# Changing an antibody Fv against nitrogen regulatory protein P-II

The target is nitrogen regulatory protein P-II from Pelagibius: METHHRKKLDIIVEAPLQRRVVALLEEQEVRGYTVMPCLAGKGADGTWQQGEISDAFSMRLIVVIAREEAARRIMEAAHELLRDYSAIITLSDVEVIRADHF

The starting Fv, with VH and VL each numbered sequentially, is: VH: EVQLVQSGAEVKKPGESLKISCKGSGYTDRLGFTGWVRQMPGKGLEWMGIISIENSFKRYSPSFQGQVTISADKSITTAYLQWSSLKASDTAMYYCAREDLILRIGYAYWGQGTLVTVSS VL: DIVMTQTPLSSPVTLGQPASISCRSSQSLLYIDGNNYLSWLQQRPGQPPRLLIYKASNRASGVPDRFSGSGAGTDFTLKISRVEAEDVGVYYCMQDLLLPSTFGGGTKVEIK

The two are predicted to dock like this:
């Protein structure tokens, strides 16, 4: 089975910022992304909201798979957007099966 | 209640610099963008750009990139619009507007406007 | 950039009669949360713009119920069920889905 190397960018943000992060991704013309709700979490200096508390304080996970050049560009833009907010931005190496989708 | 109070009207000559302000109060969130909008005499509304006062993240409309500088002072919840060298074509009404990102209401709050007149 | 096209450019109306304003976007304003990020603004003569409708159909606080918004995707409508003298002004649609946000060209509502 043939695979291809790409980067996986994971962005965890407060729910109100989801749309702004997605707008940033659309500005960068990414081929696709996935948005997932976060049920709960715990940070070093912050508390992640549970689903029982106001939805405005819940967290979202946004996943983007892209070539390294685009992924690093998006990571930098997201860092600028989300500086001083409660957010997690991570970049990892992945193999994908269908290169023309990423 | 959310209020945006802009600095007063300005009469300037071509080539002069100018910095106008938009002071906010009563915000329900720290997350929303504050935007600047131009309205030339007798014309419609044009987005110039946006800024997050919280962290100074900004984006310019392509038409205004390099033409103006948008900045903020978080300590007094104020956004600024600045020209280094005014042109007669900068004569317009300038509005600031603020979204409420928590309530997911786009640009619900508008300043009263600042009239800028540039003439020789 | 998302282009916003309003029709008509001018809408003269008899007092007490309805007015209808159309807005078309160059691409869908539907977001994955099920909302259409389309707003309607009113600018009365000599005044700043005022939010009337957000997310296509929600009236902003203090907006009379004679104003209603409808539509989805690329086609949106603002209706004033019974035009009053205070409704004179220019109405703008605005998309707040993508950066940069963009306005329609405006529709002037006036009493004939």
């Amino acid at each position: 089975m043939e695979t291809h190397h790409r980067k996986k960018l994971d962005i965890i943000v407060e729910a109100p910022l989801q749309r702004r992060v997605v707008a940033l991704l659309e500005e960068q013309e990414v081929r696709g992304y996935t948005v997932m709700p976060c049920l709960a979490g715990k940070g070093a200096d912050g508390t992640w909201q549970q689903g029982e508390i106001s939805d405005a304080f819940s967290m979202r996970l946004i996943v983007v798979i892209a070539r390294e050049e685009a992924a690093r560009r998006i990571m930098e833009a997201a860092h600028e957007l989300l500086r001083d907010y409660s957010a997690i931005i991570t970049l990892s190496d992945v193999e994908v099966i269908r290169a023309d989708h990423f | 209640e959310v209020q945006l109070v802009q600095s007063g009207a300005e009469v300037k000559k071509p080539g002069e610099s100018l910095k106008i302000s938009c002071k906010g109060s009563g915000y329900t969130d720290r997350l929303g963008f504050t935007g600047w909008v131009r309205q030339m005499p007798g014309k419609g509304l044009e987005w110039m750009g946006i800024i997050s006062i919280e962290n100074s993240f900004k984006r310019y409309s392509p038409s205004f990139q390099g033409q103006v500088t948008i900045s903020a002072d978080k300590s007094i919840t104020t956004a600024y619009l600045q020209w280094s060298s005014l042109k007669a074509s900068d004569t317009a009404m300038y509005y600031c507007a603020r979204e409420d990102l928590i309530l997911r209401i786009g640009y619900a709050y508008w300043g009263q406007g600042t009239l800028v007149t540039v003439s020789s | 950039d998302i282009v916003m096209t309003q029709t008509p450019l001018s809408s003269p109306v008899t007092l007490g009669q309805p007015a209808s304003i159309s807005c078309r976007s160059s691409q869908s304003l539907l977001y994955i949360d099920g909302n259409n990020y389309l707003s309607w603004l009113q600018q009365r003569p000599g005044q700043p713009p005022r939010l009337l409708i957000y997310k296509a159909s929600n009236r902003a606080s203090g907006v009379p119920d004679r104003f209603s918004g409808s539509g989805a995707g690329t086609d949106f409508t603002l209706k004033i069920s019974r035009v009053e003298a205070e409704d004179v002004g220019v109405y703008y649609c605005m998309q707040d889905l993508l950066l940069p946000s963009t306005f329609g060209g405006g529709t002037k509502v006036e009493i004939k």

Every verdict on binding here, like every structure, comes from computation and not from measurement.

## The VH loops around target Pro16, Arg20 and Leu81

In the starting design, the first baseline, VH Ile102 rests on target Pro16 and VH Ile53 has no steady target contact. Is the interaction likely to be reinforced by VH p.Ile53Leu/p.Ile102Glu?

No, it is predicted to be badly undermined, and no reliable bound arrangement emerges. A charge beside the nonpolar proline ring may be costly, but the two changes are not tested separately.

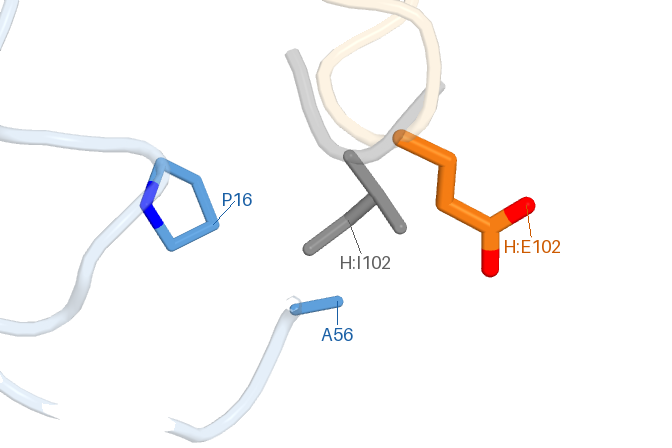
VH p.Ile102Glu is overlaid on the baseline pose near target Pro16 and Ala56, with the old side chain gray, the new one orange and target residues blue. The close-ups each come from a single predicted structure, whose polar contacts are dashed; the discussion ignores those that don't recur across predictions.

VH Arg30 forms a salt bridge with target Glu14, lies against target Tyr85 and hydrogen-bonds to its backbone. VH Leu101 touches target Pro16 and Arg20. True or false: would VH p.Arg30Trp/p.Leu101Ile boost affinity?

False; predicted affinity drops steeply, and the binder's placement becomes uncertain. Tryptophan cannot replace the salt bridge, though isoleucine's different branching may also contribute.

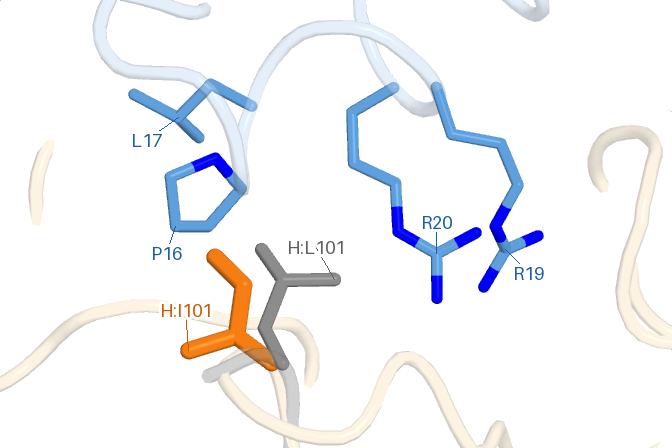
VH p.Leu101Ile is overlaid on the baseline pose near target Pro16 and Arg20.

VH Leu31 nestles against target Pro16, Leu17 and Tyr85, while VH Phe57 covers target Glu80 and Leu81. Is VH p.Leu31Trp/p.Phe57Leu expected to enhance or reduce affinity?

It is expected to reduce it greatly, leaving no dependable model of the complex. Tryptophan may be too bulky for its site, or leucine may cover the target helix less well than phenylalanine.

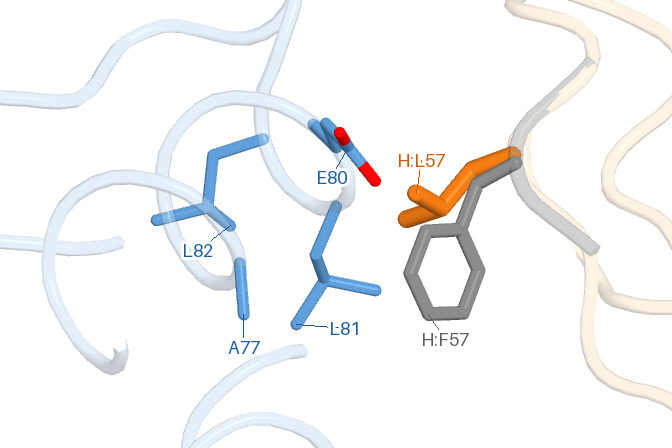
VH p.Phe57Leu is overlaid on the baseline pose beside target Glu80 and Leu81.

Is the interaction likely to be reinforced by VH p.Leu101Gly, which removes the CDR-H3 side chain lying on target Pro16 and Arg20?

No, it is predicted to be much weaker, and the new contacts cannot be assigned. Glycine presumably leaves a gap and may also loosen the loop.

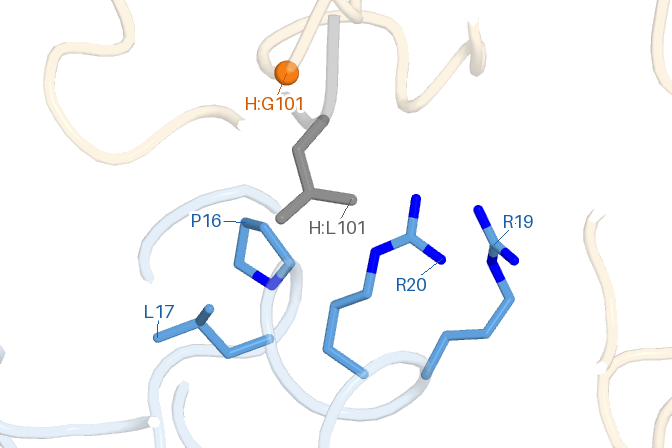
VH p.Leu101Gly is overlaid on the baseline pose near target Pro16 and Arg20.

VH Leu31 meets target Pro16, Leu17 and Tyr85, and VH Phe33 leans on target Arg20 and Leu81. Is it true that VH p.Leu31Phe/p.Phe33Gln would boost affinity?

It is false; computed affinity falls sharply, with no convincing bound position. Losing the ring at VH 33 could remove useful nonpolar packing, although this pair alone cannot show which change is responsible.

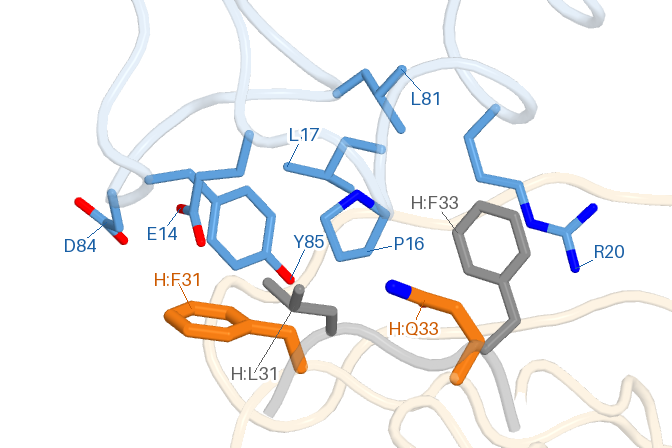
VH p.Leu31Phe/p.Phe33Gln is overlaid on the baseline pose among target Pro16, Leu17, Arg20, Leu81 and Tyr85.

## CDR-H2 and the target stretch from Leu81 to Tyr85

VH Asn55 hydrogen-bonds to the backbone of target Leu81 and Arg83 and fits against target Arg83 and Asp84. Is VH p.Asn55Glu expected to enhance or reduce affinity?

It is expected to reduce it, and the bound geometry is left in doubt. Glutamate's side chain cannot donate hydrogen bonds as the amide does, and its charge may be unwelcome near target Asp84.

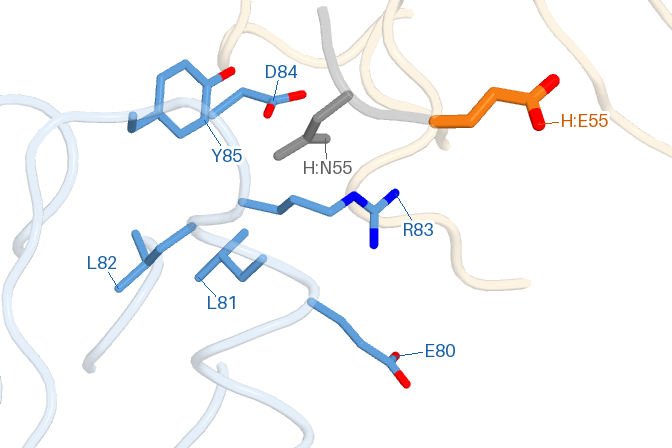
VH p.Asn55Glu is overlaid on the baseline pose beside target Leu81, Arg83 and Asp84.

While VH Asn55 holds that backbone, VL Leu98 touches target Glu26. Is the interaction likely to be reinforced by VH p.Asn55Gln/VL p.Leu98Phe?

No, the prediction is far weaker binding, without a trustworthy pose. Glutamine keeps the amide, but its extra carbon may misplace the hydrogen bonds. The larger VL residue could also interfere.

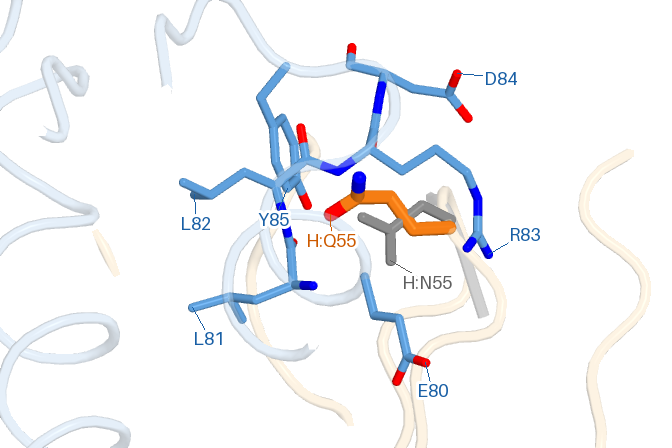
VH p.Asn55Gln is overlaid on the baseline pose beside target Leu81, Arg83 and Asp84.

VH Glu54 lies against target Tyr85, next to the backbone contacts of VH Asn55. True or false: would VH p.Glu54Arg/p.Asn55His raise affinity?

False; modelled affinity goes far down, and the binder finds no clear seat. The charge reversal, the bulkier histidine or both may disturb a closely fitted loop.

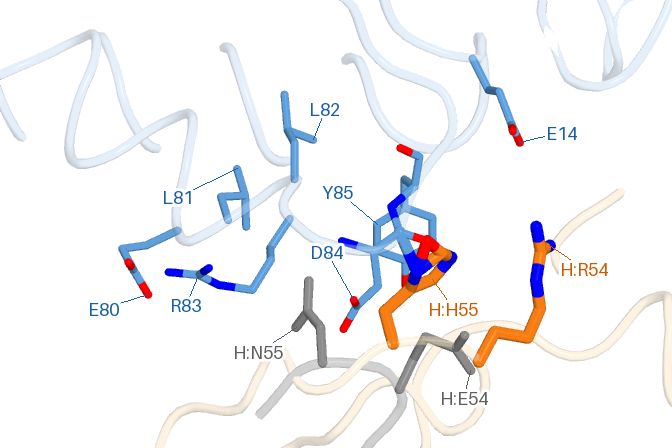
VH p.Glu54Arg/p.Asn55His is shown with target Glu14, Leu81, Arg83, Asp84 and Tyr85.

## CDR-L1 and CDR-H1

VL Tyr37 lies alongside target Arg19. Is VL p.Tyr37Trp expected to enhance or reduce affinity?

It is expected to do neither, so tyrosine stays. Tryptophan touches the same arginine, suggesting that either aromatic face serves.

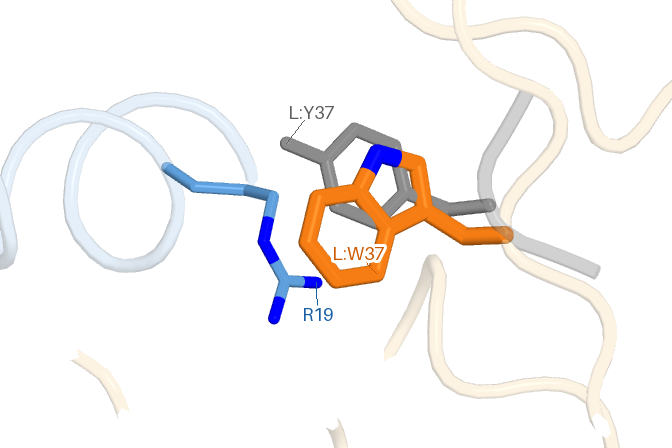
VL p.Tyr37Trp is shown with target Arg19.

Is the interaction likely to be reinforced by VH p.Phe33Asp, which replaces the ring resting on target Arg20 and Leu81?

No, it is predicted to be severely undermined, with no credible complex. Although aspartate could in principle pair with arginine, this site appears to need a broad nonpolar surface, which also fits the variant with glutamine here.

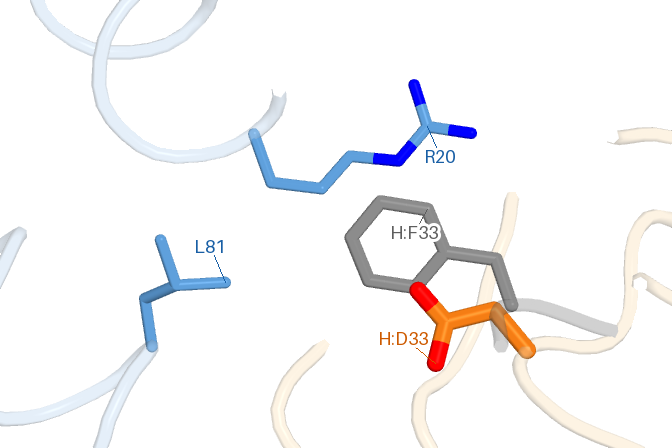
VH p.Phe33Asp is overlaid on the baseline pose near target Arg20 and Leu81.

VH Leu31 sits among target Pro16, Leu17 and Tyr85. Is it true that VH p.Leu31Phe alone would boost affinity?

It is true; predicted affinity rises greatly, and this variant becomes the baseline. Phenylalanine keeps those contacts and also reaches target Glu14, probably filling the site more completely. The earlier loss with VH p.Leu31Phe/p.Phe33Gln therefore points to the glutamine.

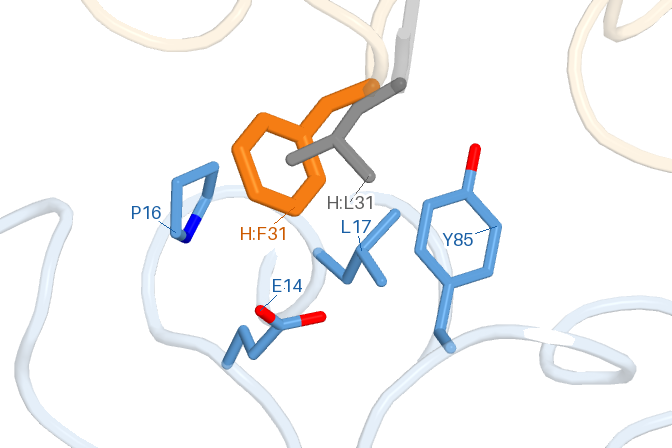
VH p.Leu31Phe is shown with target Glu14, Pro16, Leu17 and Tyr85.

In this baseline, VH Arg30 still pairs with target Glu14 and bonds to the backbone of target Tyr85, while VL Ile32 only grazes target Gln18, Tyr33 and Val35. Is VH p.Arg30His/VL p.Ile32Thr expected to enhance or reduce affinity?

A large reduction is expected, and the pose is unresolved. Histidine is shorter and mostly uncharged, so a lost salt bridge is a plausible cause, though the VL change cannot be excluded.

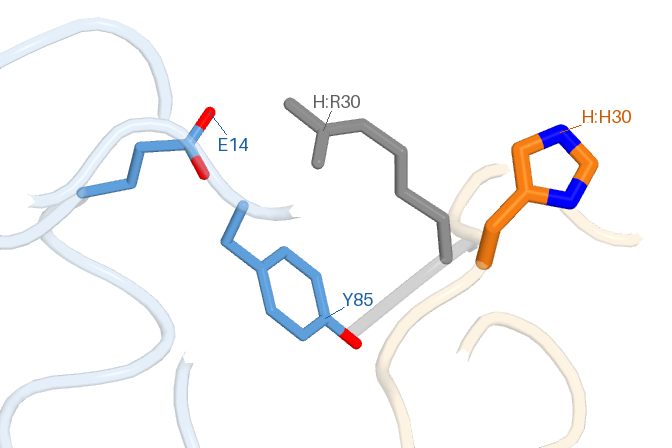
VH p.Arg30His is overlaid on the baseline pose near target Glu14 and Tyr85.

## CDR-H3 and CDR-L3

VH Arg104 sits near the like charge of target Arg60, and VL Leu98 touches target Glu26. Is the interaction likely to be reinforced by VH p.Arg104Asp/VL p.Leu98Gly?

Yes, it is predicted to be reinforced, and both changes join VH Phe31 in the baseline. VH Asp104 forms a salt bridge with target Arg19, while VL Gly98 makes no lasting target contact. Trading repulsion for attraction is a plausible explanation, but neither change is tested alone.

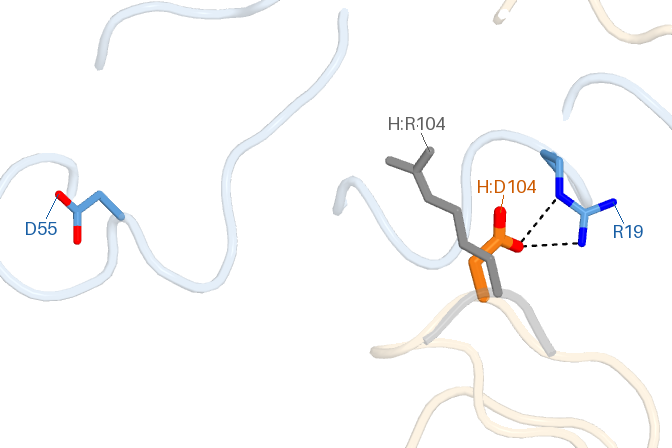
VH p.Arg104Asp is shown with target Arg19 and Asp55.

VH Ile102 rests on target Pro16. True or false: would VH p.Ile102Val boost affinity?

False; computed affinity stays about level, and isoleucine is kept. The shorter valine merely brushes the proline, so close packing here seems to matter little.

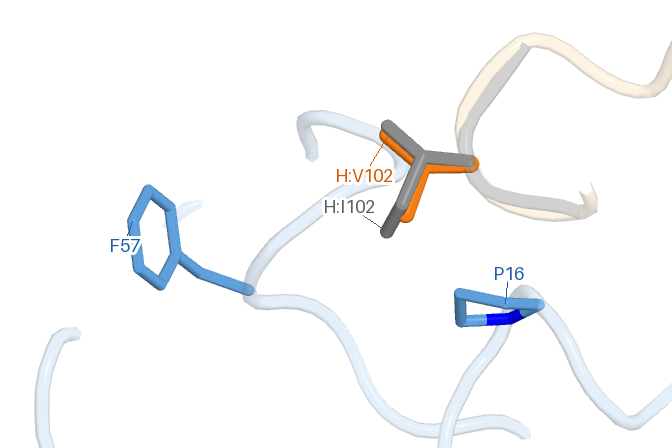
VH p.Ile102Val is shown with the target's Pro16 and Phe57.

VH Leu101 lies on target Pro16 and Arg20. Is VH p.Leu101Arg expected to enhance or reduce affinity?

Neither is expected, and the baseline keeps leucine. The new arginine still presses against target Arg20, despite the nearby positive charges of that residue and target Arg19. Its long hydrocarbon stem may supply packing that glycine cannot.

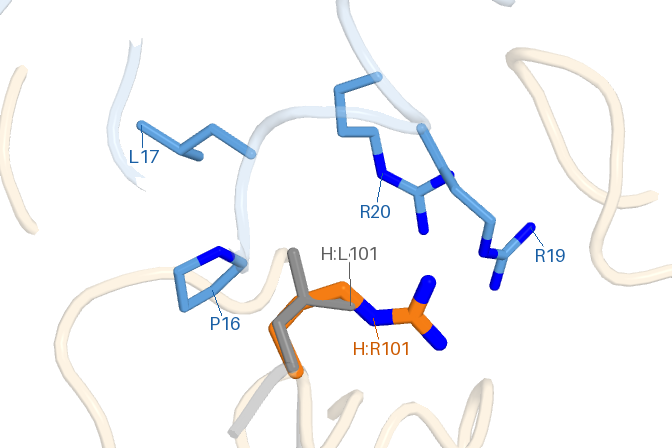
VH p.Leu101Arg is shown with target Pro16, Leu17, Arg19 and Arg20.

## The contacts around target Asp84 and Tyr85

VH Glu54 leans on target Tyr85. Is the interaction likely to be reinforced by VH p.Glu54Asp?

No, it is predicted to be strongly undermined. VH Asp54 now lies against the like-charged target Asp84, and the binder shifts. VH Arg30 loses its hydrogen bond to target Tyr85, and VH Phe31 leaves target Glu14 and Pro16.

New contacts appear: VH Phe31 makes a backbone hydrogen bond with target Tyr85, and VH Ser56 bonds to the backbone of target Glu80 and touches target Arg83. They apparently do not compensate. Shortening the side chain may put its charge where repulsion unsettles the neighboring loop too.

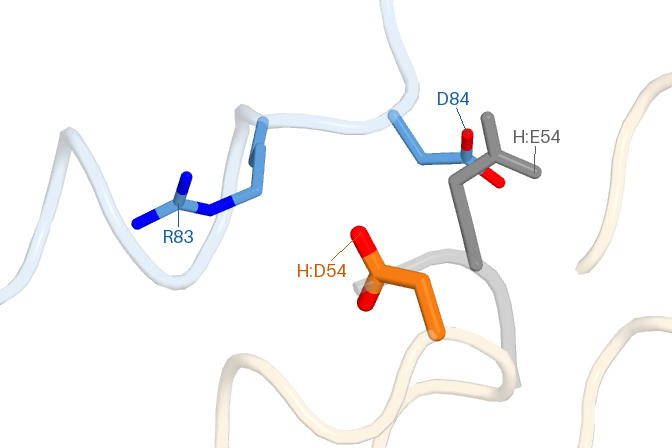
VH p.Glu54Asp is shown near target Arg83 and Asp84, with the baseline binder overlaid on the new pose.

VH Asn55 bonds to the backbone of target Leu81 and Arg83. VL Tyr31 hydrogen-bonds to target Gln18 and covers target Arg19 and Val22. Is it true that VH p.Asn55Val/VL p.Tyr31Glu would boost affinity?

It is false; predicted affinity falls far below the baseline, with no reliable placement. Valine has no side-chain hydrogen bonding and glutamate has no aromatic face, so either could be responsible.

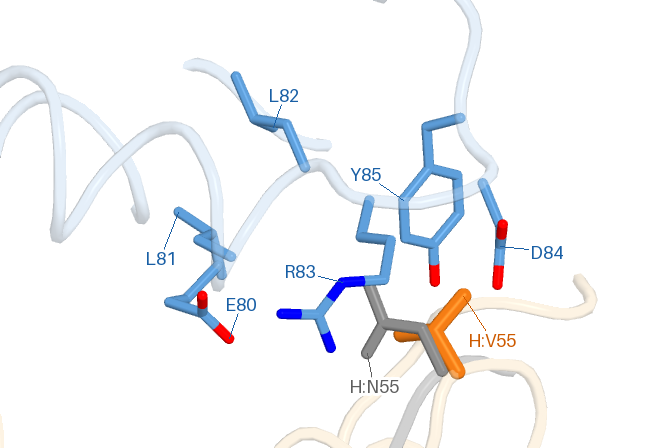
VH p.Asn55Val is overlaid on the baseline pose beside target Leu81, Arg83 and Asp84.

## The whole interface

The best design carries VH p.Leu31Phe/p.Arg104Asp and VL p.Leu98Gly. It is predicted to bind far better than the start, with moderate confidence in its modelled interface. Its sequence is: VH: EVQLVQSGAEVKKPGESLKISCKGSGYTDRFGFTGWVRQMPGKGLEWMGIISIENSFKRYSPSFQGQVTISADKSITTAYLQWSSLKASDTAMYYCAREDLILDIGYAYWGQGTLVTVSS VL: DIVMTQTPLSSPVTLGQPASISCRSSQSLLYIDGNNYLSWLQQRPGQPPRLLIYKASNRASGVPDRFSGSGAGTDFTLKISRVEAEDVGVYYCMQDLGLPSTFGGGTKVEIK

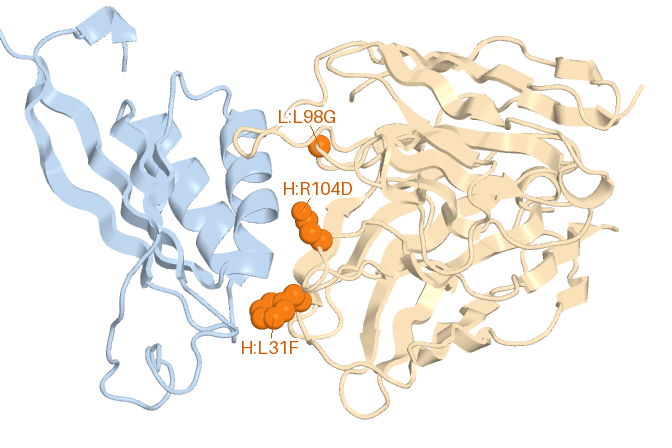
The final complex is shown with the target pale blue, the binder pale orange and the side chains that differ from the start as orange spheres.

What does this target want from a binder?

The predictions favor phenylalanine at VH 31, against target Glu14, Pro16, Leu17 and Tyr85, and at VH 33, against target Arg20 and Leu81. They also favor a substantial side chain at VH 101, glutamate at VH 54 and asparagine at VH 55 to bond with the target backbone.

Acidic partners appear to suit target Arg19 and Arg20, supplied by VH Asp104 and the unvaried VH Glu99 and VL Asp96. Support for VH Asp104, like that for VH Arg30, VH Phe57 and VL Tyr31, comes only from paired changes.

Tryptophan at VL 37, valine at VH 102 and arginine at VH 101 are tolerated without predicted gain. The predictions argue against a small or polar residue at VH 33, glycine at VH 101, aspartate at VH 54 and replacing VH Asn55.